# Reshaping a nanobody against a phospholipase A2 receptor lectin domain

The surface covered by this nanobody lies on the ricin B-type lectin domain of the bovine secretory phospholipase A2 receptor. Its strands present aliphatic and aromatic side chains, bordered by loops that offer charged groups and backbone hydrogen bonds. All three of the binder's complementarity-determining regions (CDRs) met this surface, as did part of its framework.

Target sequence: KGIFIIQSENLEKCIQASKSTLTLENCKPPNKYMLWKWVSNHRLFNIGGSGCLGLNVSSPEQPLSIYECDSTHVSLKW

Starting nanobody: QVQLVESGGGLVQAGGSLRLSCAASGRTFSIPMMGWYRQAPGKQRELVAAITSGGVTNYGDFVKGRFTISRGNAKNTVYLQMNSLSVEDTAVYYCAAIVTDADVPPGTPGPLRLYWGQGTQVTVSS

Residues are numbered sequentially along each chain, not by an antibody scheme. All structures and binding effects here, however plausible, were computed rather than measured. Each candidate was compared with the parent sequence, the best design up to that point.

## T108->Y

Binder T108, in CDR3, grazed target L22, T23 and L24. Swapping it for tyrosine left predicted affinity about the same, and the parent sequence stayed. The candidate could not be placed reliably, so the ring's contacts were unknown.

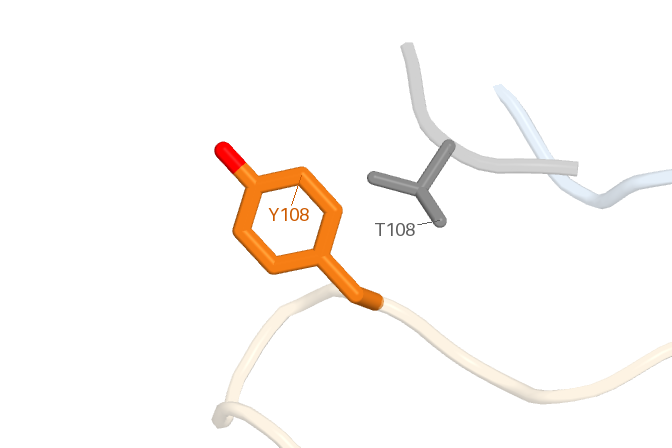
T108->Y with the old binder overlaid on the new pose, old side chain gray and new orange; target residues, blue in close-ups, are too distant to appear. Dashes in these pictures mark polar contacts in a single prediction; the discussion ignores those that don't recur across predictions.

## P105->M

P105, also in CDR3, lightly touched target L24. With methionine there, predicted affinity decreased, and the swap was dropped. No dependable pose emerged, but proline restricts the backbone and may have helped shape the loop.

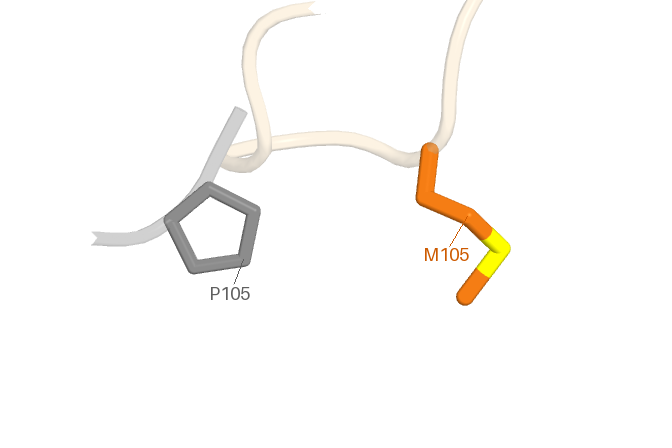
P105->M, with the old binder overlaid on the new pose and no target residue in range.

## P106->K

The neighboring binder proline, P106, rested against target K13. Lysine made little difference to predicted affinity and was not kept. The pose was uncertain, leaving open whether the two positive charges ever approached each other.

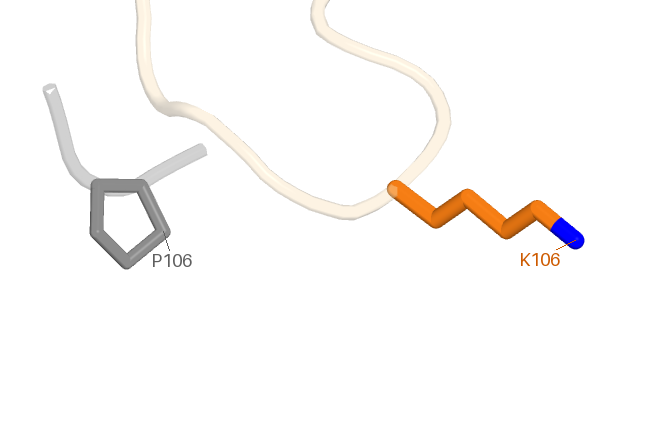
P106->K in an overlay of old and new binders, without nearby target residues.

## P106->E/T108->L

This candidate replaced both P106, which lay against target K13, and T108, which brushed target L22 through L24. Predicted affinity decreased, and the pair was discarded. Neither swap was tested alone, and no trustworthy structure showed which was responsible.

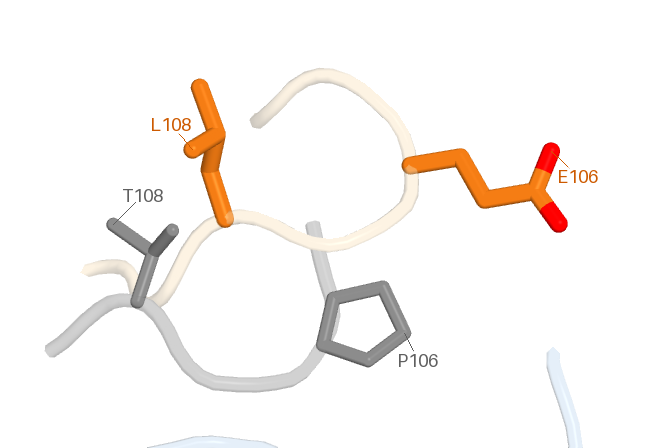
P106->E/T108->L in overlay, with no target residue close enough to draw.

## G107->Y/R113->L

In CDR3, the backbone of G107 hydrogen-bonded to target E25, and R113 bonded to the backbone of target E61. Predicted affinity held roughly steady after both were replaced, so the parent sequence remained.

Y107 found no lasting partner, while L113 leaned on target P63. Elsewhere, binder F29 met target L24, binder D61 bonded to target H42, and binder R71 formed a salt bridge with target E9. These gains may have offset the lost hydrogen bonds.

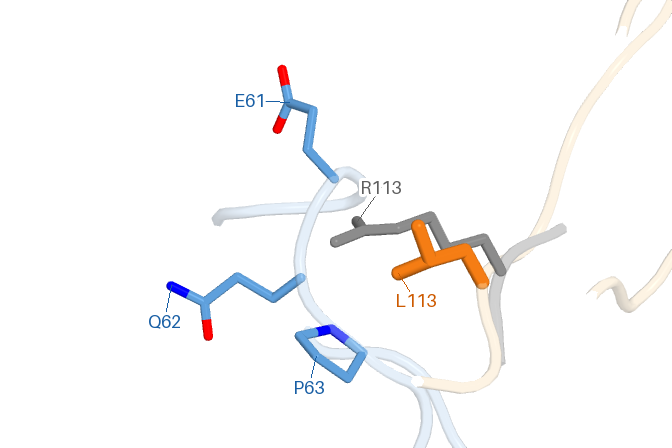
R113->L beside target E61, Q62 and P63.

## T108->S

Serine preserved the hydroxyl of binder T108, which skimmed target L22 through L24, but removed its methyl group. Predicted affinity was essentially unchanged, and threonine stayed. The pose was unresolved, although tolerance of both serine and tyrosine suggested that size mattered little here.

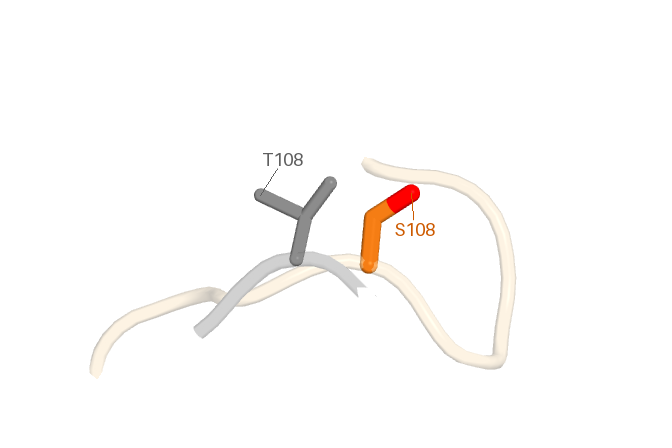
T108->S in overlay, with no target residue nearby.

## G54->L

G54, in CDR2, made glancing contact with target Q7. Leucine probably decreased predicted affinity and was not adopted. Its placement was unreliable; the loop may have needed glycine's small size or backbone freedom.

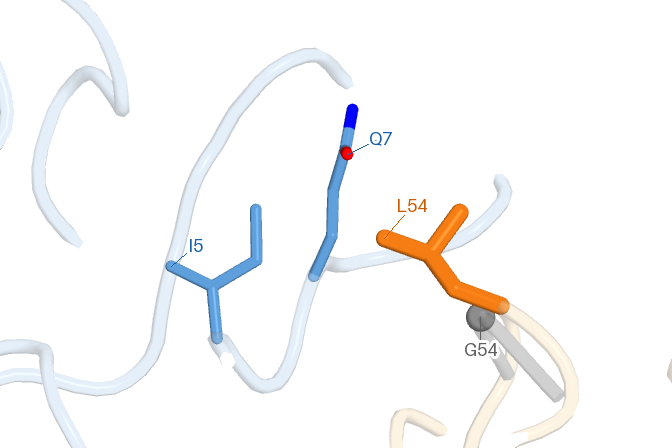
G54->L near target I5 and Q7.

## N58->V/I98->T

N58 in CDR2 lay against target W38, and I98 in CDR3 against target L64. Together the swaps decreased predicted affinity, and both were dropped. No convincing pose was obtained. Removing the amide at position 58, or making a hydrophobic contact smaller and more polar at 98, could each have contributed.

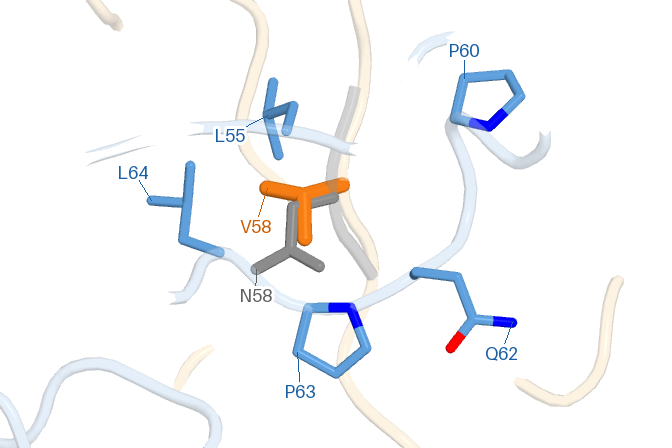
N58->V, with the old binder overlaid on the new pose, near target L55, P60, Q62, P63 and L64.

## M33->L/V104->I

M33 in CDR1 nestled against target W38 and L44, whereas V104 in CDR3 only grazed target L24. Predicted affinity increased greatly, and this candidate became the parent sequence.

L33 just brushed target W38 and W78, and I104 had no persistent target contact. Framework Y37 traded packing against target W78 for a hydrogen bond to the backbone of target K77. These contacts did not readily explain so large a gain. Leucine, shorter and less flexible than methionine, may have let the surfaces settle differently, but neither swap could be credited alone.

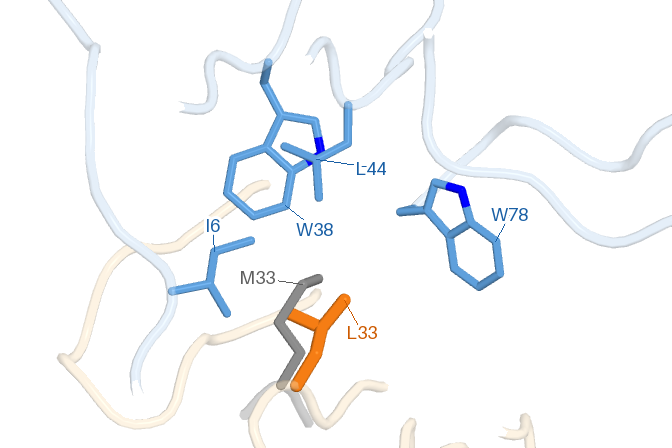
M33->L among target I6, W38, L44 and W78.

## T57->W/T100->V

Binder T57 skimmed target W38, and binder T100 sat against target L24. The double swap produced no clear change in predicted affinity and was not carried forward.

W57 reached target K1, and V100, similar in shape to threonine, kept the contact with target L24. Binder L112 gained packing against target L64, while binder R113 lost it against target P63. These and other exchanges apparently balanced out.

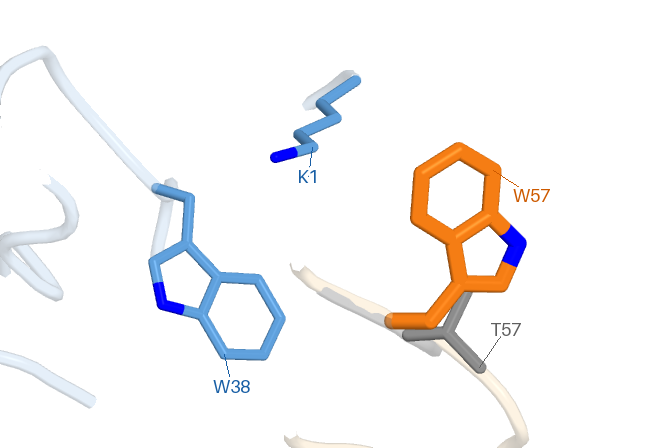
T57->W with target K1 and W38.

## P32->W/N58->I

P32 in CDR1 touched target I15. Binder N58 now lay against target W38 while hydrogen-bonding to target H42 and the backbone of target W78. A large decrease in predicted affinity followed, and the pair was rejected.

The complex could not be modelled with confidence. An isoleucine side chain cannot make asparagine's hydrogen bonds, and tryptophan may have been too bulky, but the two effects could not be separated.

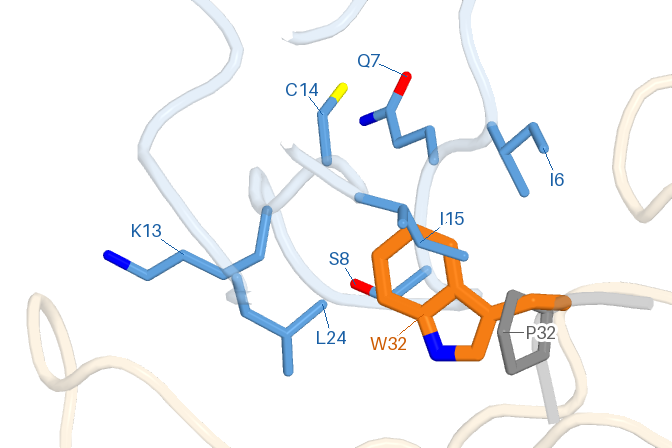
P32->W amid target residues including I6, S8, I15 and L24.

## V56->R

V56 in CDR2 rested on the aromatic rings of target F4 and W38. Arginine increased predicted affinity and joined the parent sequence.

R56 touched the same two residues, so no new partner accounted for the gain. Its flat, positively charged guanidinium group may have suited the electron-rich ring faces, an attraction known as a cation–π interaction.

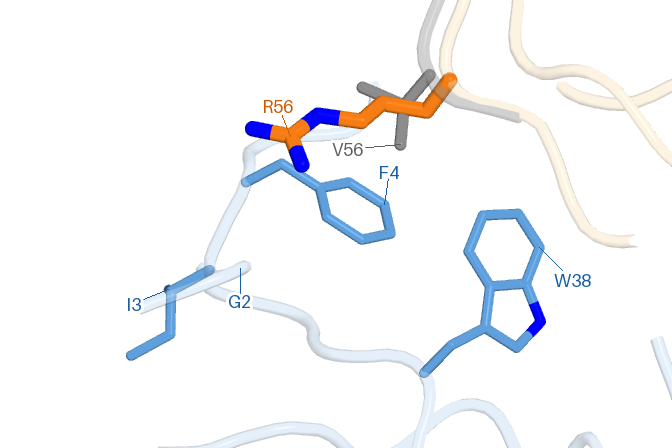
V56->R with target G2, I3, F4 and W38.

## R56->L

Leucine next replaced binder R56 against target F4 and W38. Predicted affinity decreased sharply, so arginine was retained.

L56 still met both rings. Elsewhere, binder F29 and Y37 gained contacts, but binder R113 and L114 lost theirs with target P63 and L55, respectively. Since valine and leucine both trailed arginine, hydrophobic contact alone seemed to miss something supplied by its charge or reach.

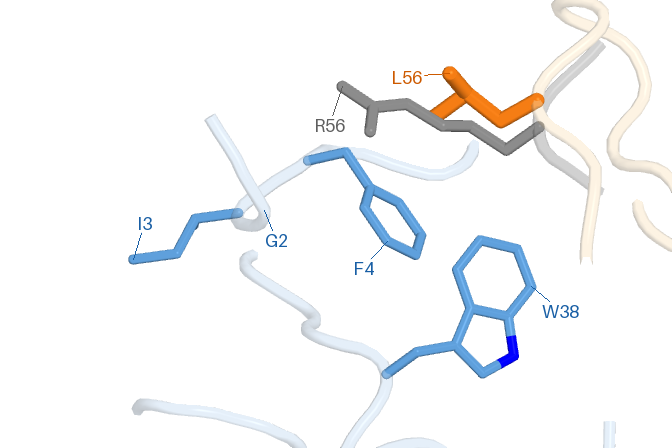
R56->L with target G2, I3, F4 and W38.

## N58->H

Binder N58 linked three target residues, lying against W38 and bonding to H42 and the W78 backbone. With histidine, predicted affinity decreased, and asparagine stayed.

H58 preserved the first two contacts but lost the backbone bond. Framework contacts also shifted: binder L47 gained a backbone bond to target W78, while binder Y37 and D61 lost their bonds to target K77 and H42. The compact amide probably fitted this junction better than a ring.

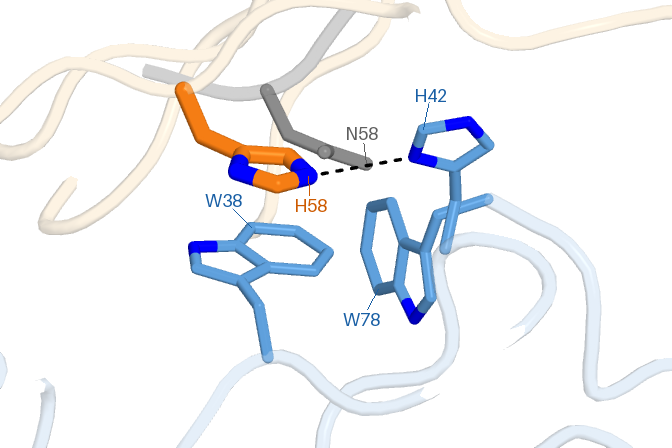
N58->H among target W38, H42 and W78.

## R113->V

Binder R113 bonded to the backbone of target E61 and lay along target P63. Predicted affinity barely moved with valine, and the parent sequence was kept.

V113 only grazed target P60, E61 and P63, while CDR1 rearranged its hydrogen bonds around target S8, E9 and N10. Like the earlier candidate containing L113, this suggested that the arginine was dispensable.

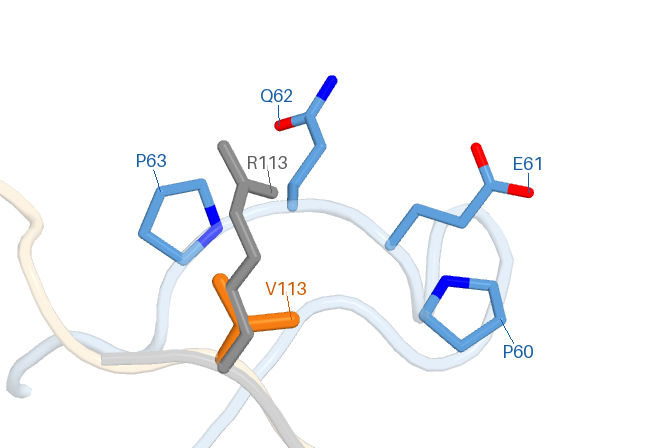
R113->V beside target P60, E61, Q62 and P63.

## P32->L

Binder P32, whose packing partner was target I15, was now changed alone. Leucine brought a large increase in predicted affinity and entered the parent sequence.

L32 kept target I15 and also reached target I6 and S8. Binder S30 moved its hydrogen bond to the backbone of target E9, and binder L33 lost packing against target W78. Leucine probably filled space over the strands that proline left open, and removing proline's backbone constraint may also have helped.

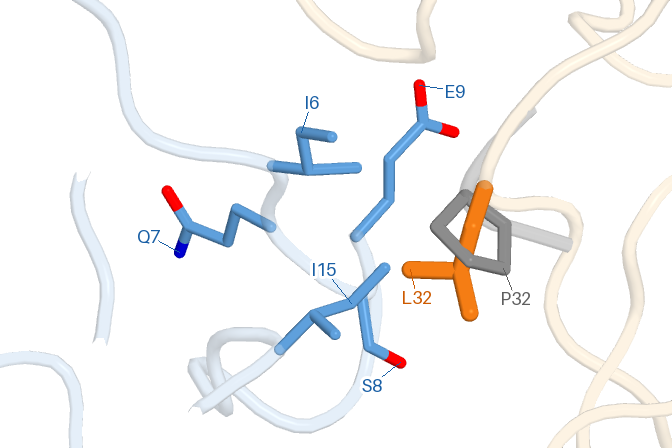
P32->L against target I6, Q7, S8, E9 and I15.

## D103->G

D103 in CDR3 had no consistent contact with the target. Glycine left predicted affinity about level and was not kept. It found no partner either, although binder K75 gained a salt bridge to target E9 as binder S30 lost its bond there. The aspartate apparently contributed little.

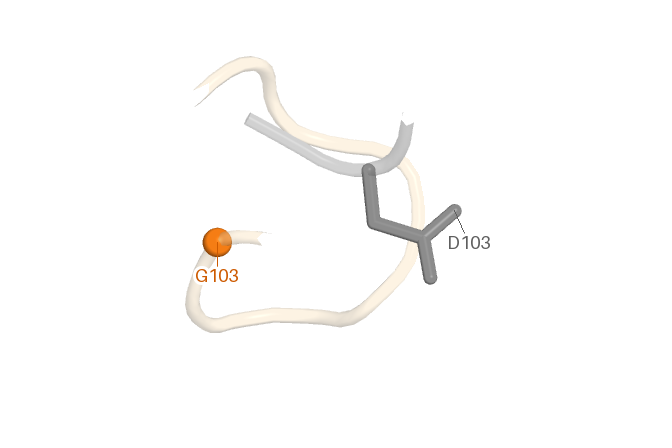
D103->G in overlay, with no target residue in range.

## G107->S

In this parent sequence, binder G107 no longer held a stable target contact. Predicted affinity decreased steeply with serine, and glycine remained.

S107 also lacked a partner. Binder S30 lost its bond to target E9 and binder R113 left target P63, despite new contacts around target E9, N10 and L11. The loop may have changed shape, but tyrosine had been tolerated here alongside R113->L in the starting background, so the cause remained unclear.

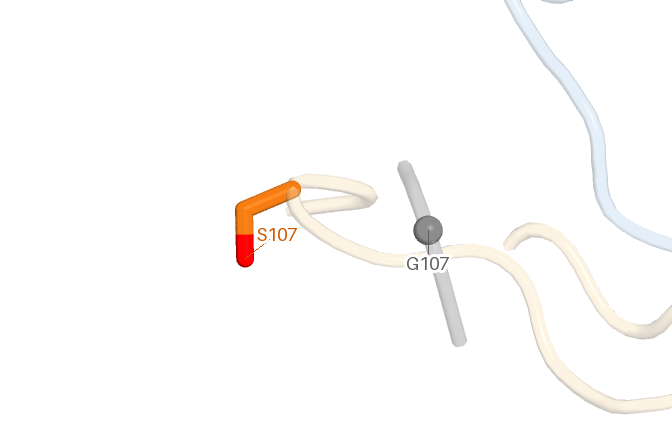
G107->S in overlay, without neighboring target residues.

## P32->L/M33->L/V56->R/V104->I

The best design carried these four swaps. Its predicted affinity was greatly increased over the start, and its interface was modelled with confidence.

Final nanobody: QVQLVESGGGLVQAGGSLRLSCAASGRTFSILLMGWYRQAPGKQRELVAAITSGGRTNYGDFVKGRFTISRGNAKNTVYLQMNSLSVEDTAVYYCAAIVTDADIPPGTPGPLRLYWGQGTQVTVSS

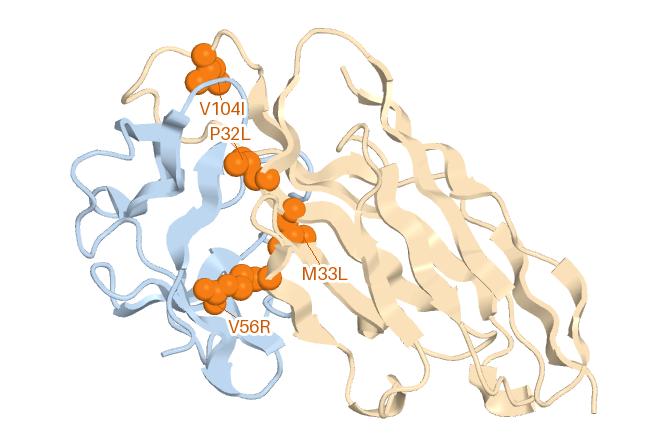
The final complex, target pale blue and binder pale orange, with side chains that differ from the start as orange spheres.

The predictions favored aliphatic side chains over the target's hydrophobic patches. Binder L32 covered target I6, S8 and I15, while binder L112 covered target I15, L22 and L64 and paired with the L64 backbone. Binder L47, I98 and L114 gathered around target W78. Leucine at binder position 33 and isoleucine at 104 were supported only as a pair.

In CDR2, the predictions favored arginine at 56, against target F4, and asparagine at 58, joining target W38, H42 and W78. Polar contacts completed the interface: binder S30, Y37 and S53 bonded to the target backbone, and binder R71 paired with target E9.

The swaps to avoid, by these predictions, were aliphatic residues at binder position 56, histidine at 58, methionine at 105, serine at 107 and probably leucine at 54. Both double swaps that removed N58 were also disfavored, as was P106->E/T108->L. Single swaps at 103, 106, 108 and 113 were tolerated but offered no predicted gain.